Target, an HTH araC/xylS-type domain-containing protein from Eubacteriales: MENVLLLRDNASGRKYSDILLKAKSYITENYMQEDMSLNRLASHVNMSPSYFSSVFSQESGMTFVEYLTEVRMDKAKELLMCSNQKTSEIGYQVGYKDSHYFNYIFKKTQKCSPKEYRLRGKKVPEINLLQKISNI

Starting antibody Fv: VH: QVQLQQSGAELMKPGASVKISCKATGYSFRGSYMEWVKQRPGHGLEWIGEIKPGKGETNYNEKFKGKATFTADTSSNTAYMQLSSLTSEDSAVYYCAREDPEDLGLIDYWGQGTSVTVSS VL: DIKMTQSPSSMYASLGERVTITCKASQDISTGLSWFQQKPGKSPKTLIYRASKLADGVPSRFSGSGSGQDYSLTISSLEYEDMGIYYCLQMYSSPYTFGSGTKLEIK

Predicted structure:
């Protein structure tokens, strides 16, 4: 009797941790697909969307949409710094089919436009290079 | 189901302050922007600002800085707007509205409105 | 601030008529525009967002179009329940700003 209750508690705790790891791995591999969704992720981990949403929020401290957006924005910032791609192409590469929506999300979450972000980043590398040269 | 229930009508004197509440049910309150909108008779609609309740992130229309203050209580899923130093120009209906957390830019639910009347 | 010039300010139309309401932004707002309907004594209701996307539960006779600075809301065949005041809102740049409204009356 007591062993069954302990096993169920242990299995539930480990199950939630394993589900979160599997979910985050799936997001990391698929964030760039526009149809990446709560339903698709819930199906991947064999859970209903509503139950999965609750577990994900409880275990990660943020909603699925917040987490996916963070992953997409981090990759967008990386592409802005490491390439000369148009912002519309970067939006597409990180999972947005609507470049106006990508610009809106980026501005709302990052507090500057993608163009402004790229401009700032180029100045930072140039400053570091000048500092490196002056130390010679 | 998503619902936004606002506090009742307020009859106020000039110079006073008022606090309007907006109780949210049926969604993740912490992760969604809450918009505040003013409607005066004959003046249409004005955006006052927004709050994201989780971290308390706010964005105010400059016109309302010093007039309006947003707060949120995530334990009761209630957003608040305080209006200070009331004048007759503050007499209006005030709405709260949710921006869809899964489709930013979509305002999908509105509160029923709170009438504030500033006498004289 | 982005100024939204909405026209007409009021209009009459007959049942079954095609109705078009316009908003012009003072600068490019990149389809960051929504349309709302407000009936007397009621809260606003979202019809269209991001210029052309139909909000859930909104009849298909409503459509939105436009880009850049010029946007329109169309009701393909006016119904009695469509009477009210219509507003546009830009959500491209803070502060978000509304048009002045269009009162639609049915003859």

The site is mostly helical. One part of the target presents His100, Tyr101, Tyr104 and Ile105 beside Lys107, Lys108 and Lys111, and another presents Val65, Glu66 and Glu70. Binder residues are marked HC (heavy chain) or LC (light chain) and numbered sequentially along each, while unmarked residues are the target's.

All structures and outcomes here are computed predictions, with no assay behind them. Each design modifies the best one so far, the incumbent, and is compared with it.

We begin with LC Y92W in CDR-L3, where the tyrosine makes a backbone hydrogen bond to Lys107. The predicted consequence is strengthened binding, and this design becomes the incumbent. Tryptophan keeps the bond and packs against Asn103, Tyr104 and Lys107, probably because its larger ring covers more of the helix. Nearby, LC Thr31 replaces LC Ser30 in bonding to His100.

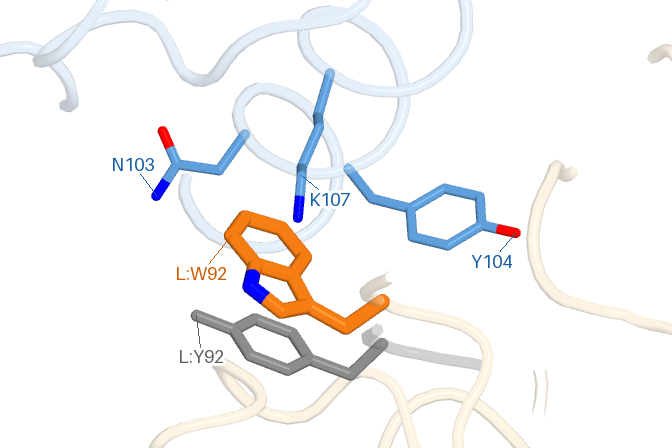
LC Y92W beside Asn103, Tyr104 and Lys107, with the old side chain gray, the new one orange and target residues blue. Throughout, dashed lines are the polar contacts of just the one model drawn; some don't hold up in repeat predictions, and the text doesn't count them.

HC D103M replaces a CDR-H3 aspartate that only grazes Tyr101. With this change, the target is expected to find the binder about as good a partner, so the incumbent stays. Methionine packs on Tyr101, but HC Leu104 loses contact with that ring and Lys108, so gain and loss may cancel.

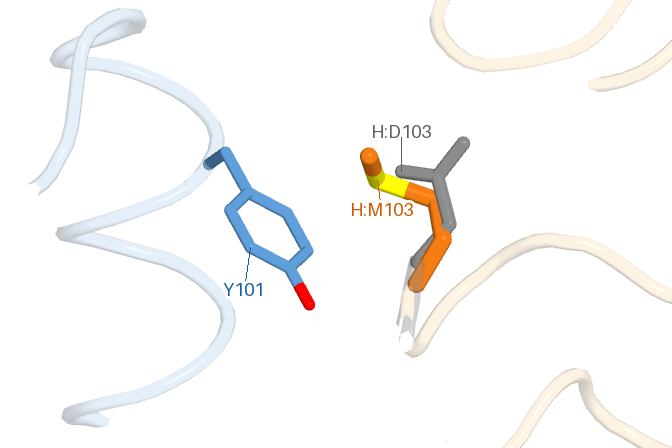
HC D103M with target Tyr101.

HC Y33V shrinks a CDR-H1 residue that lies against Lys108. The modelled interaction loses strength against the incumbent. Valine has no stable contact, and the salt bridges from HC Lys52 to Glu66 and HC Glu57 to Lys111 also disappear. The ring seems to support its neighbors as well as covering the lysine.

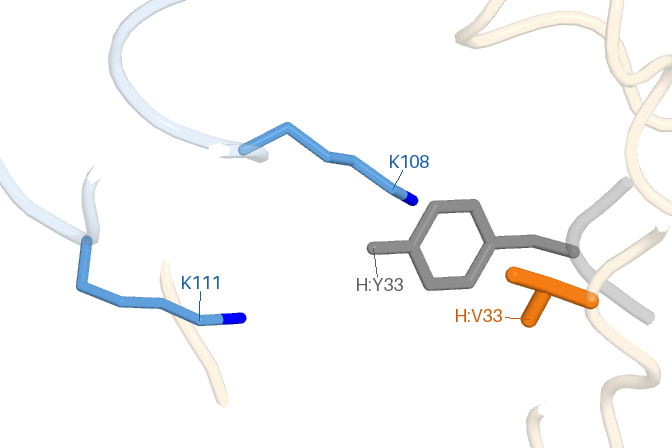
HC Y33V with target Lys108 and Lys111.

Let's talk about HC E35R, which reverses a charge at the edge of contact with Lys108. It hurts predicted binding severely, leaving no reliable model of the complex. HC Glu50 and HC Glu99 already pair with that lysine, and a long cation plausibly disrupts this acidic pocket.

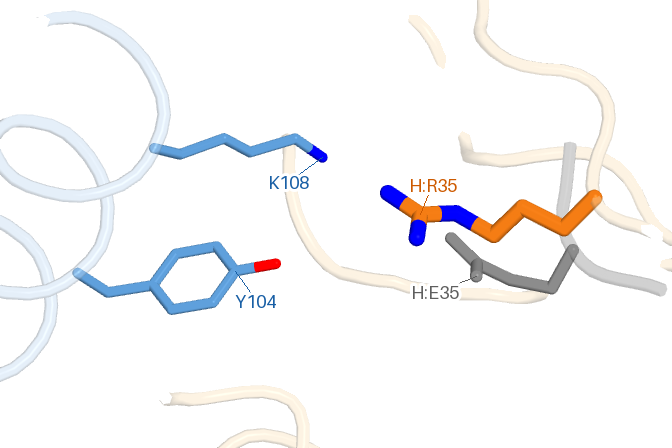
HC E35R with target Tyr104 and Lys108.

The next design combines HC K52Y with HC D103N. The CDR-H2 lysine packs on Glu66 and forms a salt bridge with it, while the aspartate brushes Tyr101. For this variant, predicted affinity improves, and both changes carry forward. Tyrosine packs on Glu66 and hydrogen-bonds to it, HC Lys55 gains a salt bridge to Glu70, and the His100 bond returns to LC Ser30. Asparagine remains peripheral. The contacts point toward the tyrosine, but neither change is tested alone.

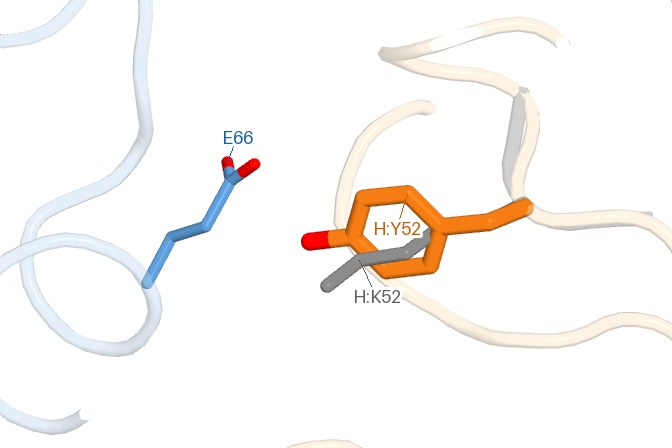
HC K52Y with target Glu66.

HC Y52F and LC Y96I remove two hydroxyls, from tyrosines that hydrogen-bond to Glu66 and Lys108 respectively. Carrying both, the binder is impaired in predicted binding. Phenylalanine still packs on Glu66 but cannot bond to it, and isoleucine makes no lasting contact. Either loss could be responsible.

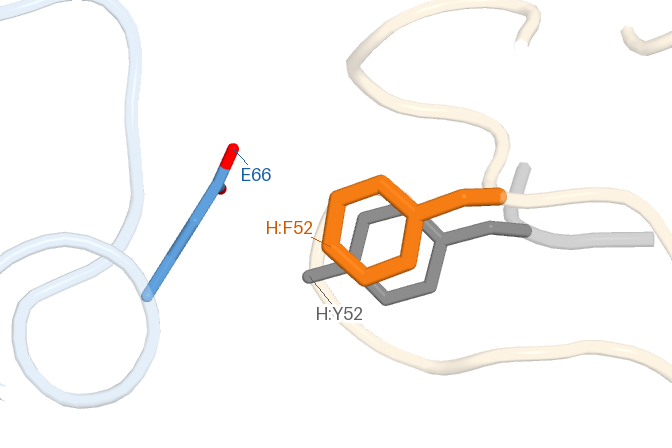
HC Y52F with target Glu66.

HC G105A adds a methyl group where CDR-H3 just skims Tyr104. The computed consequence is weakened binding. Alanine does pack on Tyr104, so the contacts alone do not explain this. Perhaps the loop needs glycine's backbone freedom or small size.

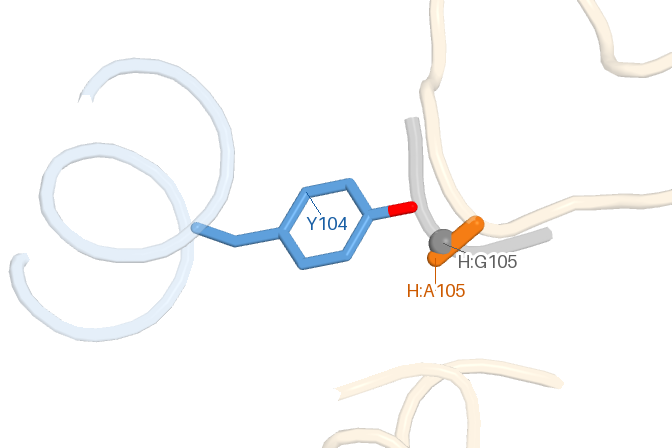
HC G105A with target Tyr104.

Now take HC L104Q with LC S93A. The leucine nestles against Tyr101, Tyr104 and Ile105 and makes a backbone hydrogen bond to Tyr101, whereas the serine hardly reaches Lys107. With these changes, the target is expected to find the binder a far looser partner. No trustworthy pose emerges. A polar amide on a hydrophobic patch is the likelier cause, though the serine change may contribute.

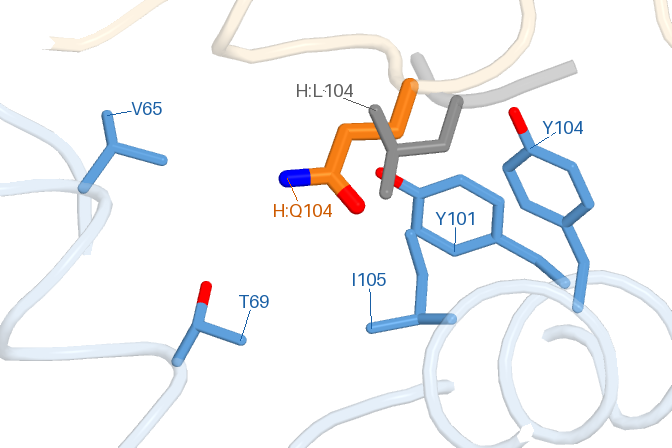
HC L104Q with target Val65, Thr69, Tyr101, Tyr104 and Ile105.

HC L104T alters that same leucine, and its contacts with Tyr101, Tyr104 and Ile105, alone. The predicted interaction loses a great deal of strength, again without a credible pose. Threonine is shorter and partly polar, and both substitutions fit the view that this patch needs a sizeable nonpolar side chain.

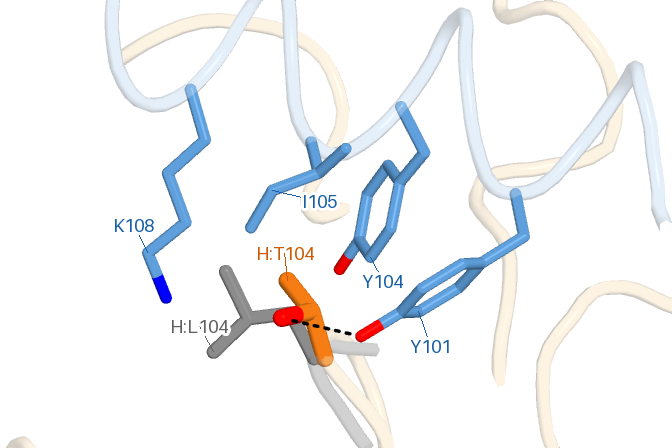
HC L104T with target Tyr101, Tyr104, Ile105 and Lys108.

Consider HC E57Y in CDR-H2, where the glutamate now has only a marginal contact with Lys111. The change hurts predicted binding. Tyrosine finds no consistent partner, and the lost negative charge may have offered some attraction to this lysine-rich surface even at a distance.

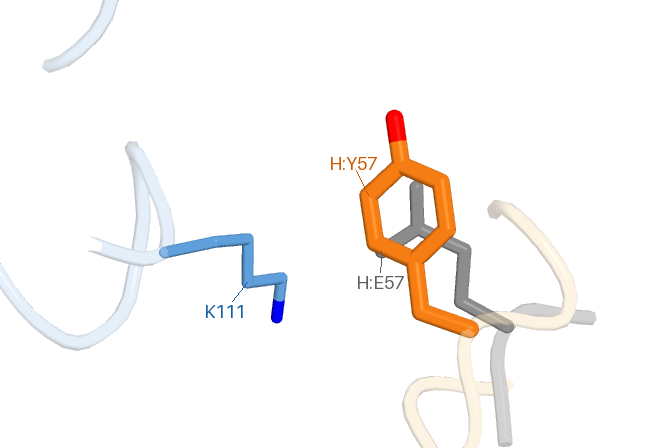
HC E57Y with target Lys111.

HC E99G comes paired with LC S93T. The glutamate hydrogen-bonds to Tyr104 and forms a salt bridge with Lys108, while the serine sits at the fringe of Lys107. For this variant, predicted affinity declines sharply, and the complex cannot be modelled with confidence. Deleting a carboxylate with two partners is the probable cause, although the pairing prevents a firm assignment.

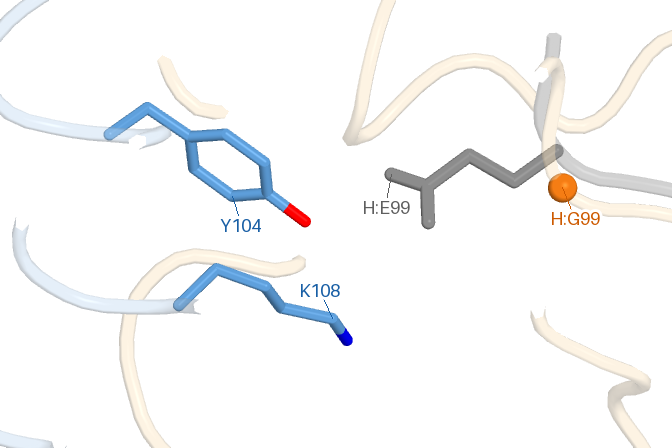
HC E99G with target Tyr104 and Lys108.

LC S30D replaces a CDR-L1 serine that hydrogen-bonds to His100. Carrying it, the binder improves in predicted binding and becomes the incumbent. Aspartate bonds to both His100 and Asn103 and packs on the histidine. Its two acceptor oxygens likely let it bridge these neighbors on the helix.

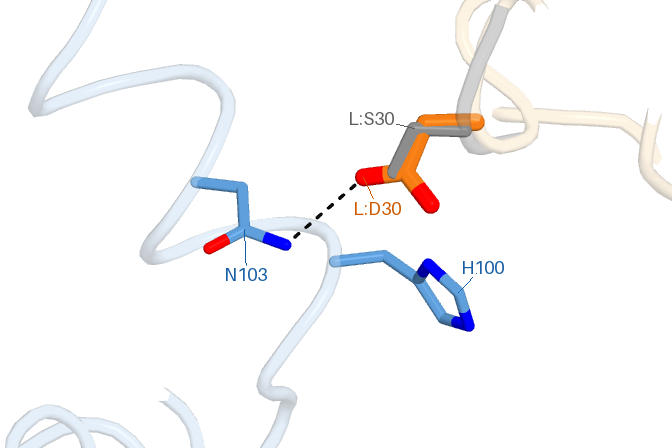
LC S30D with target His100 and Asn103.

HC R30Y changes a CDR-H1 arginine that hydrogen-bonds to the backbone of Gly61. The predicted consequence is essentially preserved binding, and the arginine stays. Tyrosine makes the same backbone bond, suggesting that a donor with enough reach serves here whether charged or not.

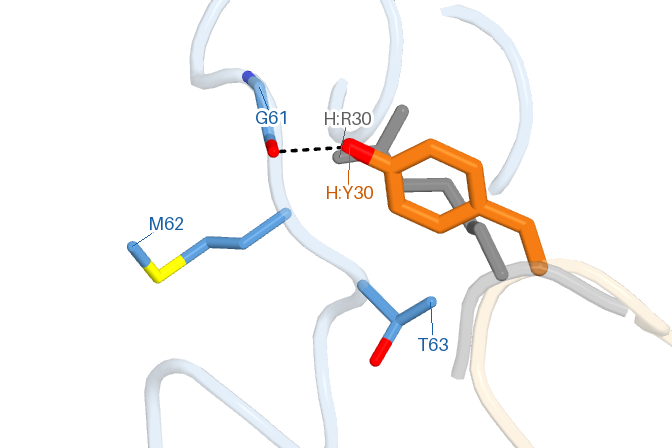
HC R30Y with target Gly61, Met62 and Thr63.

LC T31V and LC G32A alter adjacent CDR-L1 residues. The threonine rests on His100, and the glycine has no regular contact. If both are built in, the target is expected to find the binder a tighter partner, so this design takes over. Valine keeps the His100 packing, and alanine adds packing on Tyr104. The extra nonpolar surface against these rings plausibly helps, but the credit belongs to the pair.

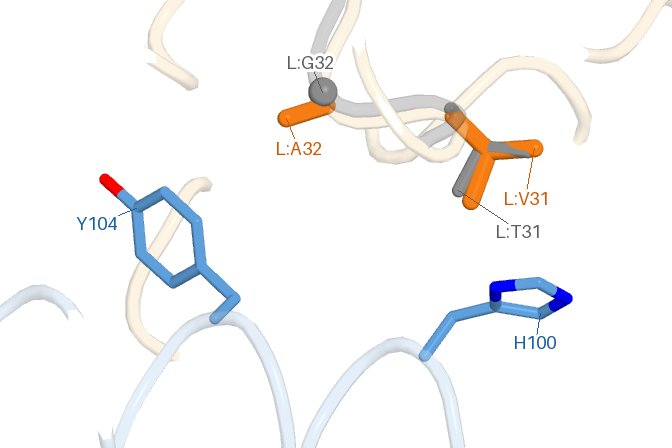
LC T31V and LC G32A with target His100 and Tyr104.

In HC E102Y with LC Y96W, the glutamate packs on Val65 and the tyrosine hydrogen-bonds to Lys108. The modelled interaction keeps roughly the strength of the incumbent, which remains in place. The new tyrosine also packs on Val65, while tryptophan only grazes Tyr104 and Lys108. That hydrogen bond thus looks dispensable, at least when an aromatic ring remains.

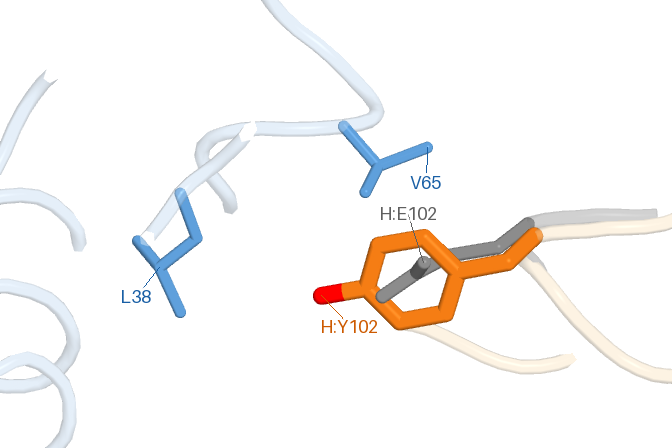
HC E102Y with target Leu38 and Val65.

Let's look at HC E102Y alone, again replacing the glutamate that lies against Val65. It makes little difference to predicted binding and is not kept. Tyrosine preserves the packing, so this contact seems not to depend on charge. The result also suggests that LC Y96W was close to neutral.

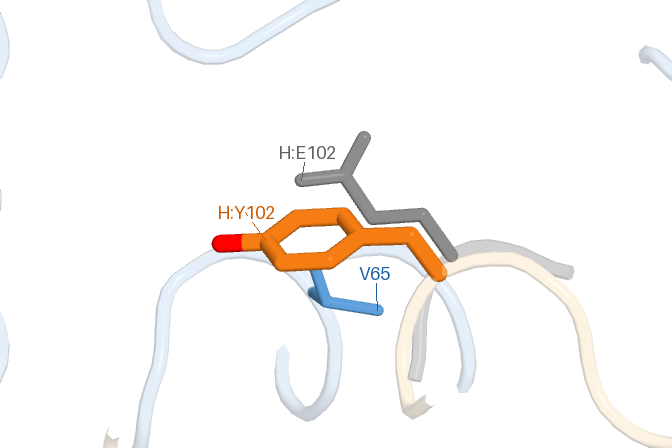
HC E102Y with target Val65.

The best design overall carries HC K52Y and D103N with LC S30D, T31V, G32A and Y92W. It is predicted to bind far better than the start, with a confidently modelled interface.

Final sequence: VH: QVQLQQSGAELMKPGASVKISCKATGYSFRGSYMEWVKQRPGHGLEWIGEIYPGKGETNYNEKFKGKATFTADTSSNTAYMQLSSLTSEDSAVYYCAREDPENLGLIDYWGQGTSVTVSS VL: DIKMTQSPSSMYASLGERVTITCKASQDIDVALSWFQQKPGKSPKTLIYRASKLADGVPSRFSGSGSGQDYSLTISSLEYEDMGIYYCLQMWSSPYTFGSGTKLEIK

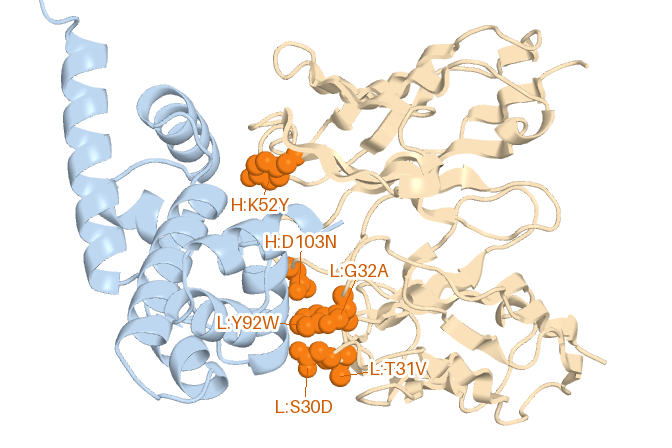
The whole final complex, with the target pale blue, the binder pale orange and side chains that differ from the start as orange spheres.

The predictions favor a binder built around Tyr104 and Lys108. The lysine is best met by carboxylates at HC 35, 50 and 99, with HC Tyr33 alongside. The patch of Tyr101, Tyr104 and Ile105 favors leucine at HC 104, followed by glycine at HC 105. On the light chain, the preferred arrangement is tryptophan at LC 92 across Asn103, Tyr104 and Lys107, aspartate at LC 30 between His100 and Asn103, and small nonpolar residues at LC 31 and 32. Tyrosine at HC 52 appears to suit Glu66, though the evidence comes from paired changes. HC 30, 102 and 103 tolerate the alternatives tried.

The predictions argue against putting positive charge beside Lys108, removing nearby acids, shrinking HC 33, making HC 104 polar or enlarging HC 105.